# Substitutions in an antibody Fv against Rho guanine nucleotide exchange factor 7

The target is the calponin-homology domain of human Rho guanine nucleotide exchange factor 7: MNSAEQTVTWLITLGVLESPKKTISDPEGFLQASLKDGVVLCRLLERLLPGTIEKVYPEPRSESECLSNIREFLRGCGASLRLELLFPPSQPPQHLVTTILLSASTFDANDLYQGQNFNKVLSSLVTLNKVTA

The starting Fv, with VH and VL each numbered sequentially: VH: QVQLVQSGAEVKKPGASVKVSCKASGYTRTIYLINWMRQAPGQGLEWMGWIRIIRGYTTYADKFQGRVTFTLDTSISTAYMELSRLRSDDTAVYYCARLVFVPGSTDLVIDIWGQGTLVTVSS VL: DVVMTQSPLSLPVTLGQPASISCRSSQSVVDSYGDNLLHWYLQKPGQSPQLLIYLASNRFSGVPDRFSGSGSGTDFTLKISRVEAEDVGVYYCMQMLQGRITFGQGTKLEIK

The two are predicted to dock like this:
């Protein structure tokens, strides 16, 4: 299974992405289309890191609402990273967790919405999957 | 609206322990840490440590290490601070305070404090 | 530990006049993001502390615009442009670098 197939399976298993009705011939294209409005991403982060998502358009009706949702996901990732860096547990610092969260926050909203650099989005999701494994 | 409601005042003898509760009322998923502070009569604020809501990780100020324990009961949205081997100079008002993000931001602030709990330690 | 030193410790002010409170840290309180992790609180008589200014200069929601904060690194100032009766209380600076919190000694503002 390639990274896109694994990511689709993971998101469906988490219950943040609906199972498709037909066989997926292009997992990467399906994933980009499914994530484009930012709603699935916000559900994902709320499942992984409760309380990080503040405002979501659950049925966005414009490009700006979709971009707002994607940016809310990215803000939530950055906020979680900030919390880990500023208030580390008493145990030794967890550099792996910090590195993973930093990697997950490296794409911008148009990498997803316009599809210009979807490999960055996919890399971020693969990284987030590793944090939950 | 989120509020932090603390348990009532306590009078203790030296050598005893005290456990102060701090209950978040309202929806609590935006609280990331509970800080504990104290303030002796006529004195300034002194930080005692914090507990993370997720996983319950703690950090204690050096002065209190070994005497203080923070715990959570997430089923009732309540944090606890227990201070043992009390002395008369532990007489203070004890506060809990929440750490949250500023809305729409990655900036972290301590915005809401509990009403305070007076603990009096006297023979 | 980062030591926070406030001056003055007692600040009698005539109503309507400006007030200024200094806070100095024993080391820089700038984090890896470049933010000054320095905050200002007011504790009114008989009340819990309330947040006024966060990250040195940002006014918290609901705080009157007569309050302002400035400074960077180790030297910080809280200013009140025109003191009102409701401003009476003890002002604290607080730093939270690396998740370890220390407060200044407090500045008691009184109307004279």
């Amino acid at each position: 299974m390639n990274s896109a197939e694994q990511t689709v399976t993971w998101l469906i298993t988490l219950g943040v992405l609906e199972s498709p009705k037909k066989t997926i011939s292009d997992p990467e294209g399906f994933l980009q289309a499914s994530l484009k409005d930012g709603v699935v991403l916000c559900r994902l982060l709320e499942r992984l890191l409760p309380g990080t998502i503040e405002k979501v358009y659950p049925e966005p009706r414009s490009e700006s609402e979709c971009l707002s949702n994607i940016r809310e996901f990215l803000r939530g990732c950055g906020a979680s990273l900030r919390l880990e860096l500023l208030f580390p547990p008493s145990q030794p610092p967890q550099h792996l967790v910090t590195t993973i969260l930093l990697s997950a926050s490296t794409f911008d909203a148009n990498d997803l919405y316009q599809g210009q650099n979807f490999n960055k989005v996919l890399s971020s999701l693969v990284t987030l999957n590793k944090v939950t494994a | 609206q989120v509020q932090l409601v603390q348990s009532g005042a306590e009078v203790k003898k030296p050598g005893a322990s005290v456990k102060v509760s701090c209950k978040a009322s309202g929806y609590t998923r935006t609280i990331y840490l509970i800080n504990w502070m104290r303030q002796a009569p006529g004195q300034g604020l002194e930080w005692m440590g914090w507990i993370r809501i997720i996983r319950g990780y703690t950090t204690y100020a050096d002065k209190f290490q070994g005497r203080v324990t923070f715990t959570l009961d997430t089923s009732i949205s309540t944090a606890y601070m227990e201070l043992s081997r009390l002395r008369s100079d532990d007489t203070a008002v004890y506060y809990c305070a929440r750490l949250v993000f500023v809305p729409g931001s990655t900036d972290l602030v301590i915005d809401i404090w509990g009403q305070g709990t007076l603990v009096t330690v006297s023979s | 530990d980062v030591v926070m030193t406030q001056s003055p410790l007692s600040l009698p002010v005539t109503l309507g006049q400006p007030a200024s409170i200094s806070c100095r840290s024993s080391q820089s309180v700038v984090d890896s993001y470049g933010d000054n992790l320095l905050h200002w609180y007011l504790q009114k008589p008989g009340q819990s502390p309330q947040l006024l200014i966060y990250l040195a200069s940002n006014r918290f929601s609901g705080v009157p615009d007569r309050f302002s904060g400035s400074g960077s690194g180790t030297d910080f100032t809280l200013k009140i442009s025109r003191v009102e009766a409701e401003d009476v209380g003890v002002y604290y600076c607080m730093q939270m670098l690396q998740g370890r919190i220390t407060f200044g000694q407090g500045t008691k503002l009184e109307i004279k």

None of these binders has been made or tested; their structures and binding outcomes are all computed predictions.

## VH Y32→P, VH L33→N and VL V29→I

Might this design be expected to bind more poorly? No, binding should be similar, so the starting Fv remains the working design. Proline loses the tyrosine's hydrogen bond to the target's G51 backbone, and asparagine leaves target F87. A new hydrogen bond from VH T30 to target E46 may compensate. VL 29 makes no lasting contact either way.

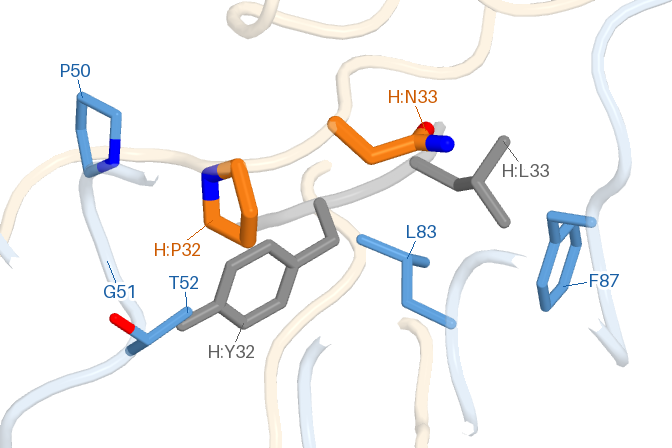
VH Y32→P and L33→N near target G51, L83 and F87, with old side chains gray, new ones orange and target residues blue. Each close-up shows one of several predicted models, with close polar atoms joined by dashes; the text goes by what most predictions agree on, which may be fewer bonds.

## VH L99→M

In deciding what to keep, should we expect weaker binding from VH L99→M? No, about the same. Methionine, also hydrophobic, takes over leucine's contact with target F87.

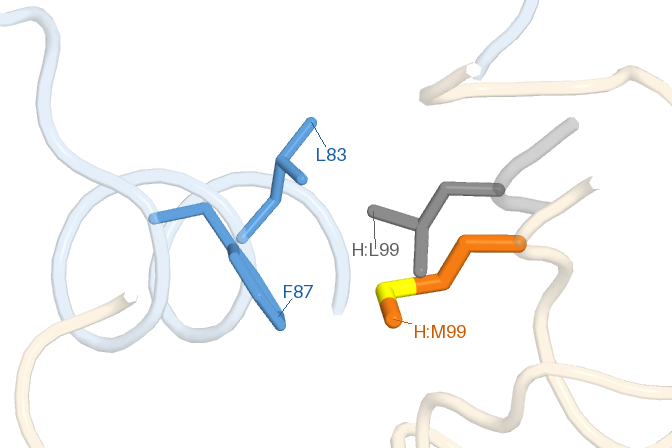
VH L99→M beside target L83 and F87.

## VH D107→Y

Is VH D107→Y a predicted upgrade? No, it's a sideways move. Tyrosine lies against target R82 in place of aspartate's salt bridge, and VL D31 loses its bridge to that arginine too. New hydrogen bonds from VH R29 and R55 may offset the loss.

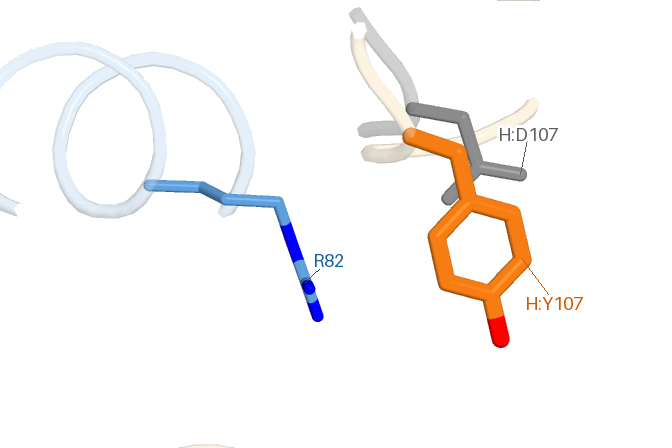
VH D107→Y beside target R82.

## VH S105→Q, VL Q98→L and VL G99→T

Would predicted binding suffer with these substitutions? Yes, severely. Beforehand, the backbones of VH S105 and VL G99 hydrogen-bond to target R75 and L86 respectively, while VL Q98 only grazes the target. The new design cannot be placed reliably, so its contacts are unknown.

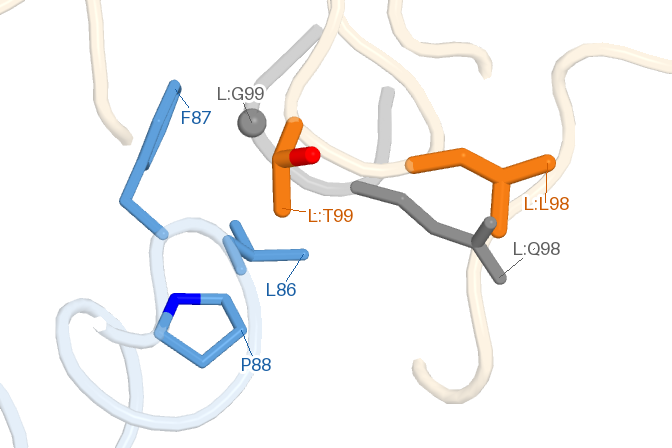
VL Q98→L and G99→T near target L86, F87 and P88.

## VH D107→W, VL Q98→L and VL G99→M

Might this combination bind more poorly? Yes, far poorer binding is expected, again without a dependable structure. Both this design and the previous one introduce VL L98 and remove VL G99. Glycine may permit a close backbone approach to target L86, but neither design separates its loss from the other substitutions.

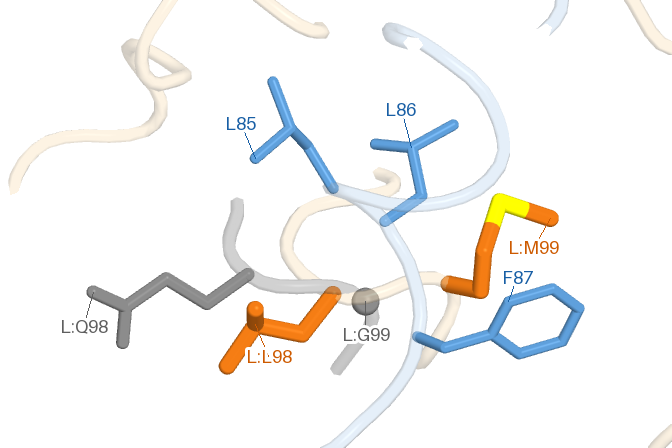
VL Q98→L and G99→M near target L85, L86 and F87.

## VH T106→I, VH L108→P and VL Q98→K

Should this design bind worse than the working design? No, it should bind better, and all three substitutions carry forward.

Isoleucine keeps threonine's contacts with target G78 and A79, and adds packing and a backbone hydrogen bond to target R82. Proline stays against target R82 and L86 but gives up L83 and F87. VL K98 only brushes the target. A larger hydrophobic side chain and a stiffer CDR-H3 may suit this helix, though their contributions are not separated here.

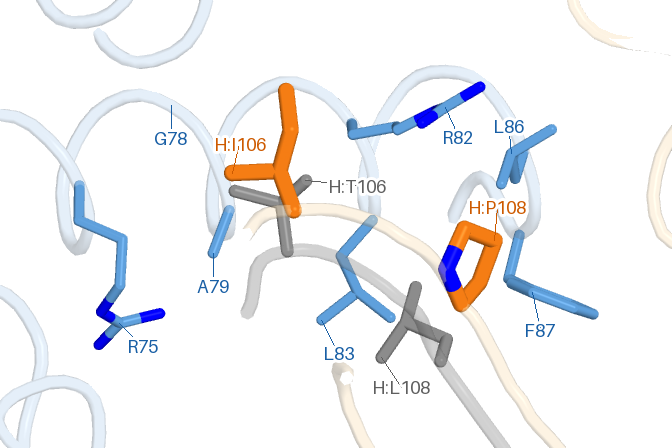
VH T106→I and L108→P near target G78, A79, R82 and L86.

## VH T30→H, VL Y33→D and VL K98→P

Is this set an upgrade? No, it's a predicted downgrade. Histidine preserves threonine's contacts with target G51, and the VL proline settles against target L86 as VH P108 loses that contact. Aspartate gives up the tyrosine's packing against target R82 and L85, which is one plausible cost.

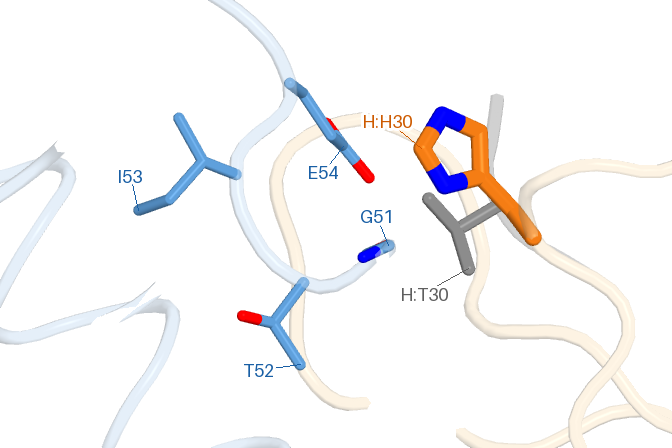
VH T30→H near target G51, T52, I53 and E54.

## VH W50→L

If VH W50→L were made, would binding suffer? No, it is predicted to hold steady. Leucine still reaches target F87, suggesting that this contact does not need a large aromatic ring. The working design keeps tryptophan.

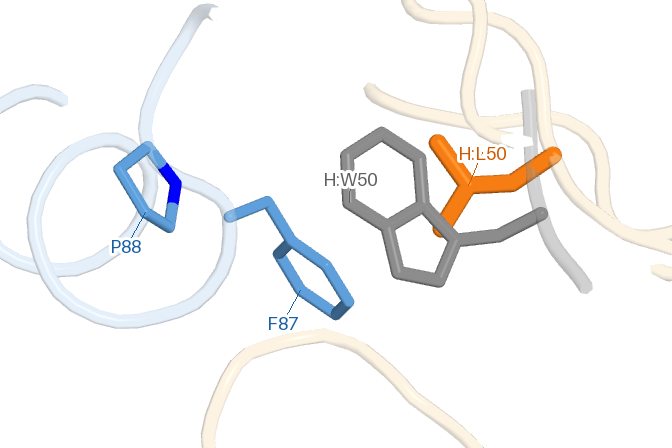
VH W50→L beside target F87 and P88.

## VH I54→H

Might VH I54→H be expected to weaken binding? No, it should bind slightly better, and histidine joins the working design. Both residues only skim target P50 in this comparison, so the contacts do not explain the gain.

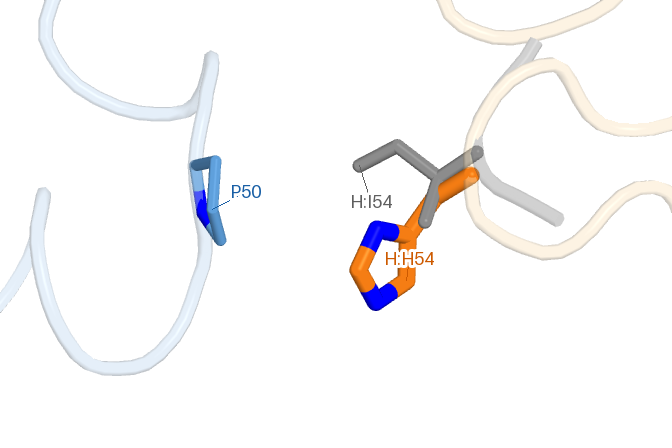
VH I54→H beside target P50.

## VH Y32→Q

As we choose what to keep, should VH Y32→Q bind worse? No, it should bind better, and it is kept. In the working design, the tyrosine touches target L83 but no longer hydrogen-bonds to the target's G51 backbone. Glutamine restores that bond and retains the packing, while VH T30 lets go of target G51. Its flexible amide may reach this loop more comfortably than a rigid ring can.

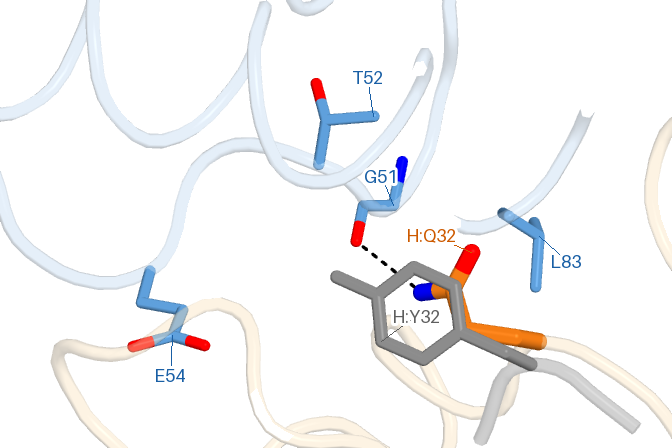
VH Y32→Q near target G51, T52, E54 and L83.

## VL Y33→K

Is VL Y33→K an upgrade? No, it's a sideways move in the prediction. Lysine loses the tyrosine's contact with target L85 and brings a positive charge near target R82. It still lies along that arginine, which, with new VH contacts elsewhere, may balance the repulsion.

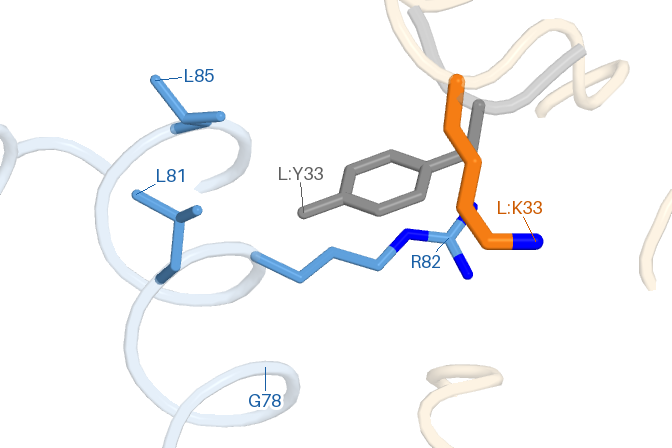
VL Y33→K near target R82 and L85.

## VL K98→F

Would binding suffer with VL K98→F? No, it should hold steady. Like lysine, phenylalanine only grazes target L86, so its hydrophobic ring apparently finds little to cover.

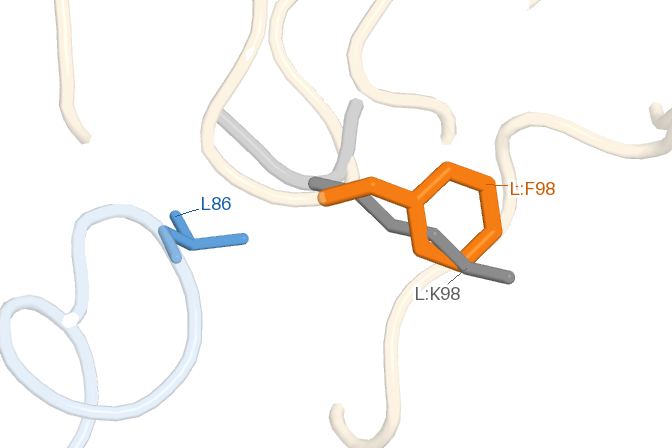
VL K98→F beside target L86.

## VL K98→Q

Might the reversion VL K98→Q bind more poorly? No, similar binding is expected, with the same faint contact to target L86. Lysine stays, but the earlier gain that accompanied it probably comes from VH I106, VH P108 or both.

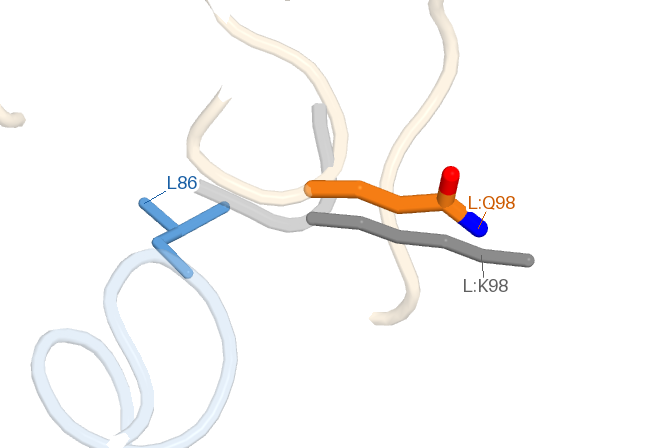
VL K98→Q beside target L86.

## VH R52→D

Should VH R52→D bind worse than the working design? No, it is predicted to bind about the same. Aspartate loses arginine's salt bridge to target E84, its hydrogen bond to the target's F87 backbone and most of its contact with target L83. New packing by VL L37 and M96 may compensate, or those interactions may contribute little overall.

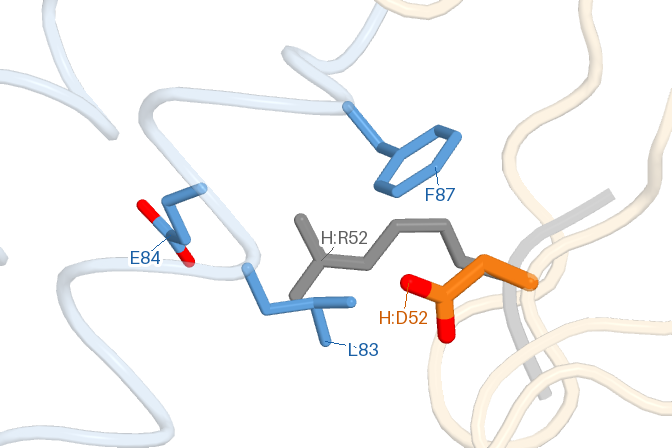
VH R52→D near target L83, E84 and F87.

## VH I53→V, VH P108→L and VL Y33→F

Is this trio an upgrade? No, modelled binding makes it a downgrade. VH 53 has no lasting contact either way, and phenylalanine preserves the tyrosine's packing against target R82 and L85. Leucine trades proline's contacts with target R82 and L86 for L83 and F87, and VH I106 loses its backbone hydrogen bond to target R82. That makes the loss of proline the likeliest cause.

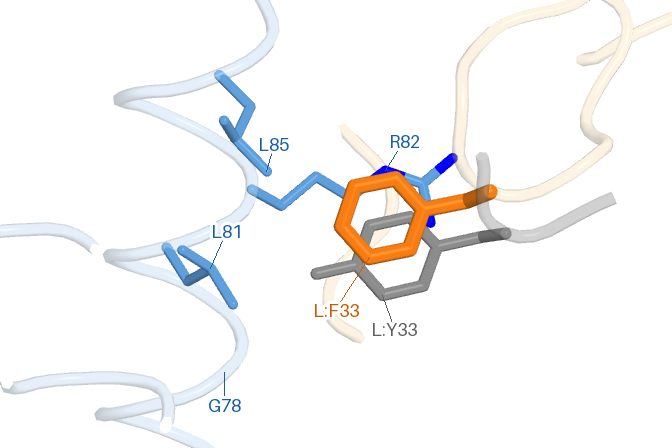
VL Y33→F near target R82 and L85.

## VH W50→Q

If VH W50→Q were made, would binding suffer? No, it is expected to stay level. Glutamine touches target F87, as tryptophan and leucine do, so this position seems to accept polar side chains too.

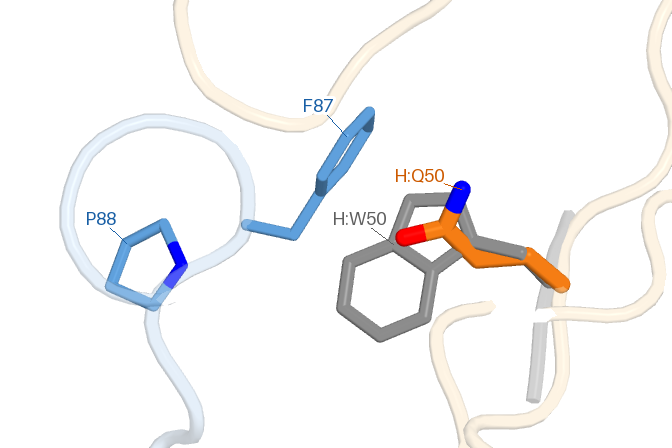
VH W50→Q beside target F87 and P88.

## VH P108→V, VH I110→L and VL K98→P

Might this design bind more poorly? Yes, poorer binding is expected. Valine makes only glancing contacts where proline rested against target R82 and L86, and the VH I106 backbone hydrogen bond disappears again. VH 110 stays off the interface. VL P98 gains packing against target L85 and L86, but it appears only in designs predicted to be weaker and could share the blame.

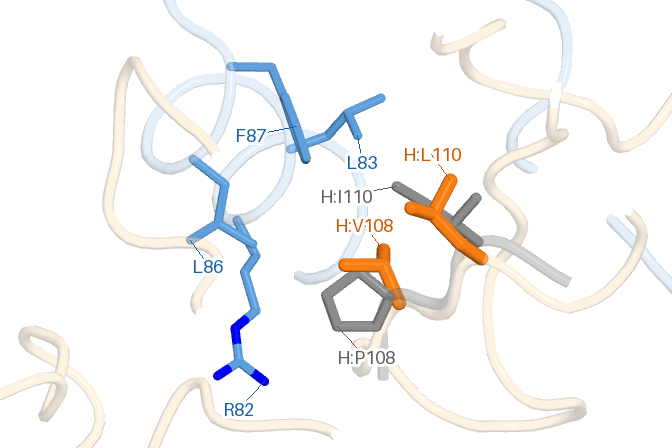
VH P108→V and I110→L near target R82, L83, L86 and F87.

## VH I106→T, VH P108→L and VL K98→Q

Should we expect these reversions to bind worse than the working design? Yes, worse, so they are not kept. Threonine holds on to target G78 and A79 but loses both the packing and the backbone hydrogen bond to target R82. Leucine again shifts to target L83 and F87. Since VL K98→Q alone changes little, the VH pair probably accounts for the drop.

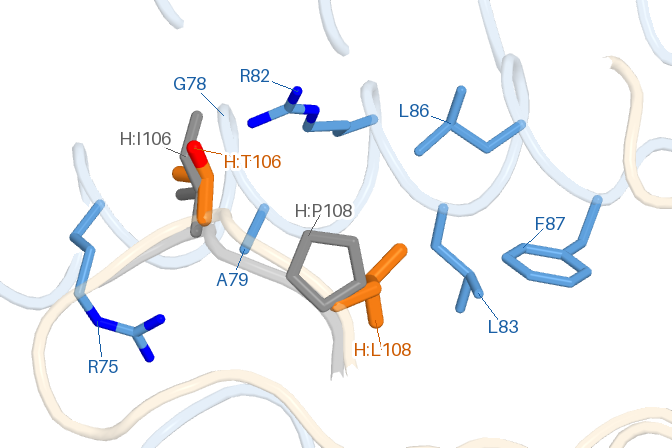
VH I106→T and P108→L near target G78, A79, R82, L83 and F87.

## The final design and what the target wants

The best design carries VH Y32→Q, I54→H, T106→I and L108→P, plus VL Q98→K. It is predicted to bind far better than the starting Fv, with a confidently modelled interface.

Its sequence: VH: QVQLVQSGAEVKKPGASVKVSCKASGYTRTIQLINWMRQAPGQGLEWMGWIRIHRGYTTYADKFQGRVTFTLDTSISTAYMELSRLRSDDTAVYYCARLVFVPGSIDPVIDIWGQGTLVTVSS VL: DVVMTQSPLSLPVTLGQPASISCRSSQSVVDSYGDNLLHWYLQKPGQSPQLLIYLASNRFSGVPDRFSGSGSGTDFTLKISRVEAEDVGVYYCMQMLKGRITFGQGTKLEIK

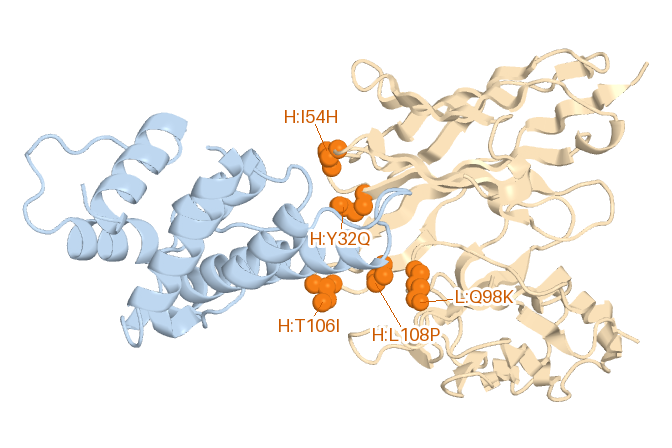
The final complex, with the target pale blue, the binder pale orange and side chains that differ from the start as orange spheres.

The predictions favor a CDR-H3 fitted closely to the target helix around R82, with hydrophobic isoleucine at VH 106 paired with proline at VH 108. VH D107, VL D31 and VL D35 form salt bridges to that arginine, and VL Y33 lies against it, although tyrosine can replace the aspartate at VH 107. At the target's P50–G51 loop, the predictions favor a hydrogen-bonding glutamine at VH 32 and, slightly, histidine at VH 54.

Target F87 sits against VH L33, W50 and L99, where the substitutions tried are tolerated. VH 52 can do without its positive charge, and VL 98 accepts lysine, glutamine or phenylalanine.

The warnings all come from combined substitutions. The predictions argue against replacing VH P108, and suggest caution with aspartate at VL 33 or proline at VL 98. Above all, they disfavor replacing VL G99, whose backbone bonds to target L86, while putting leucine at VL 98.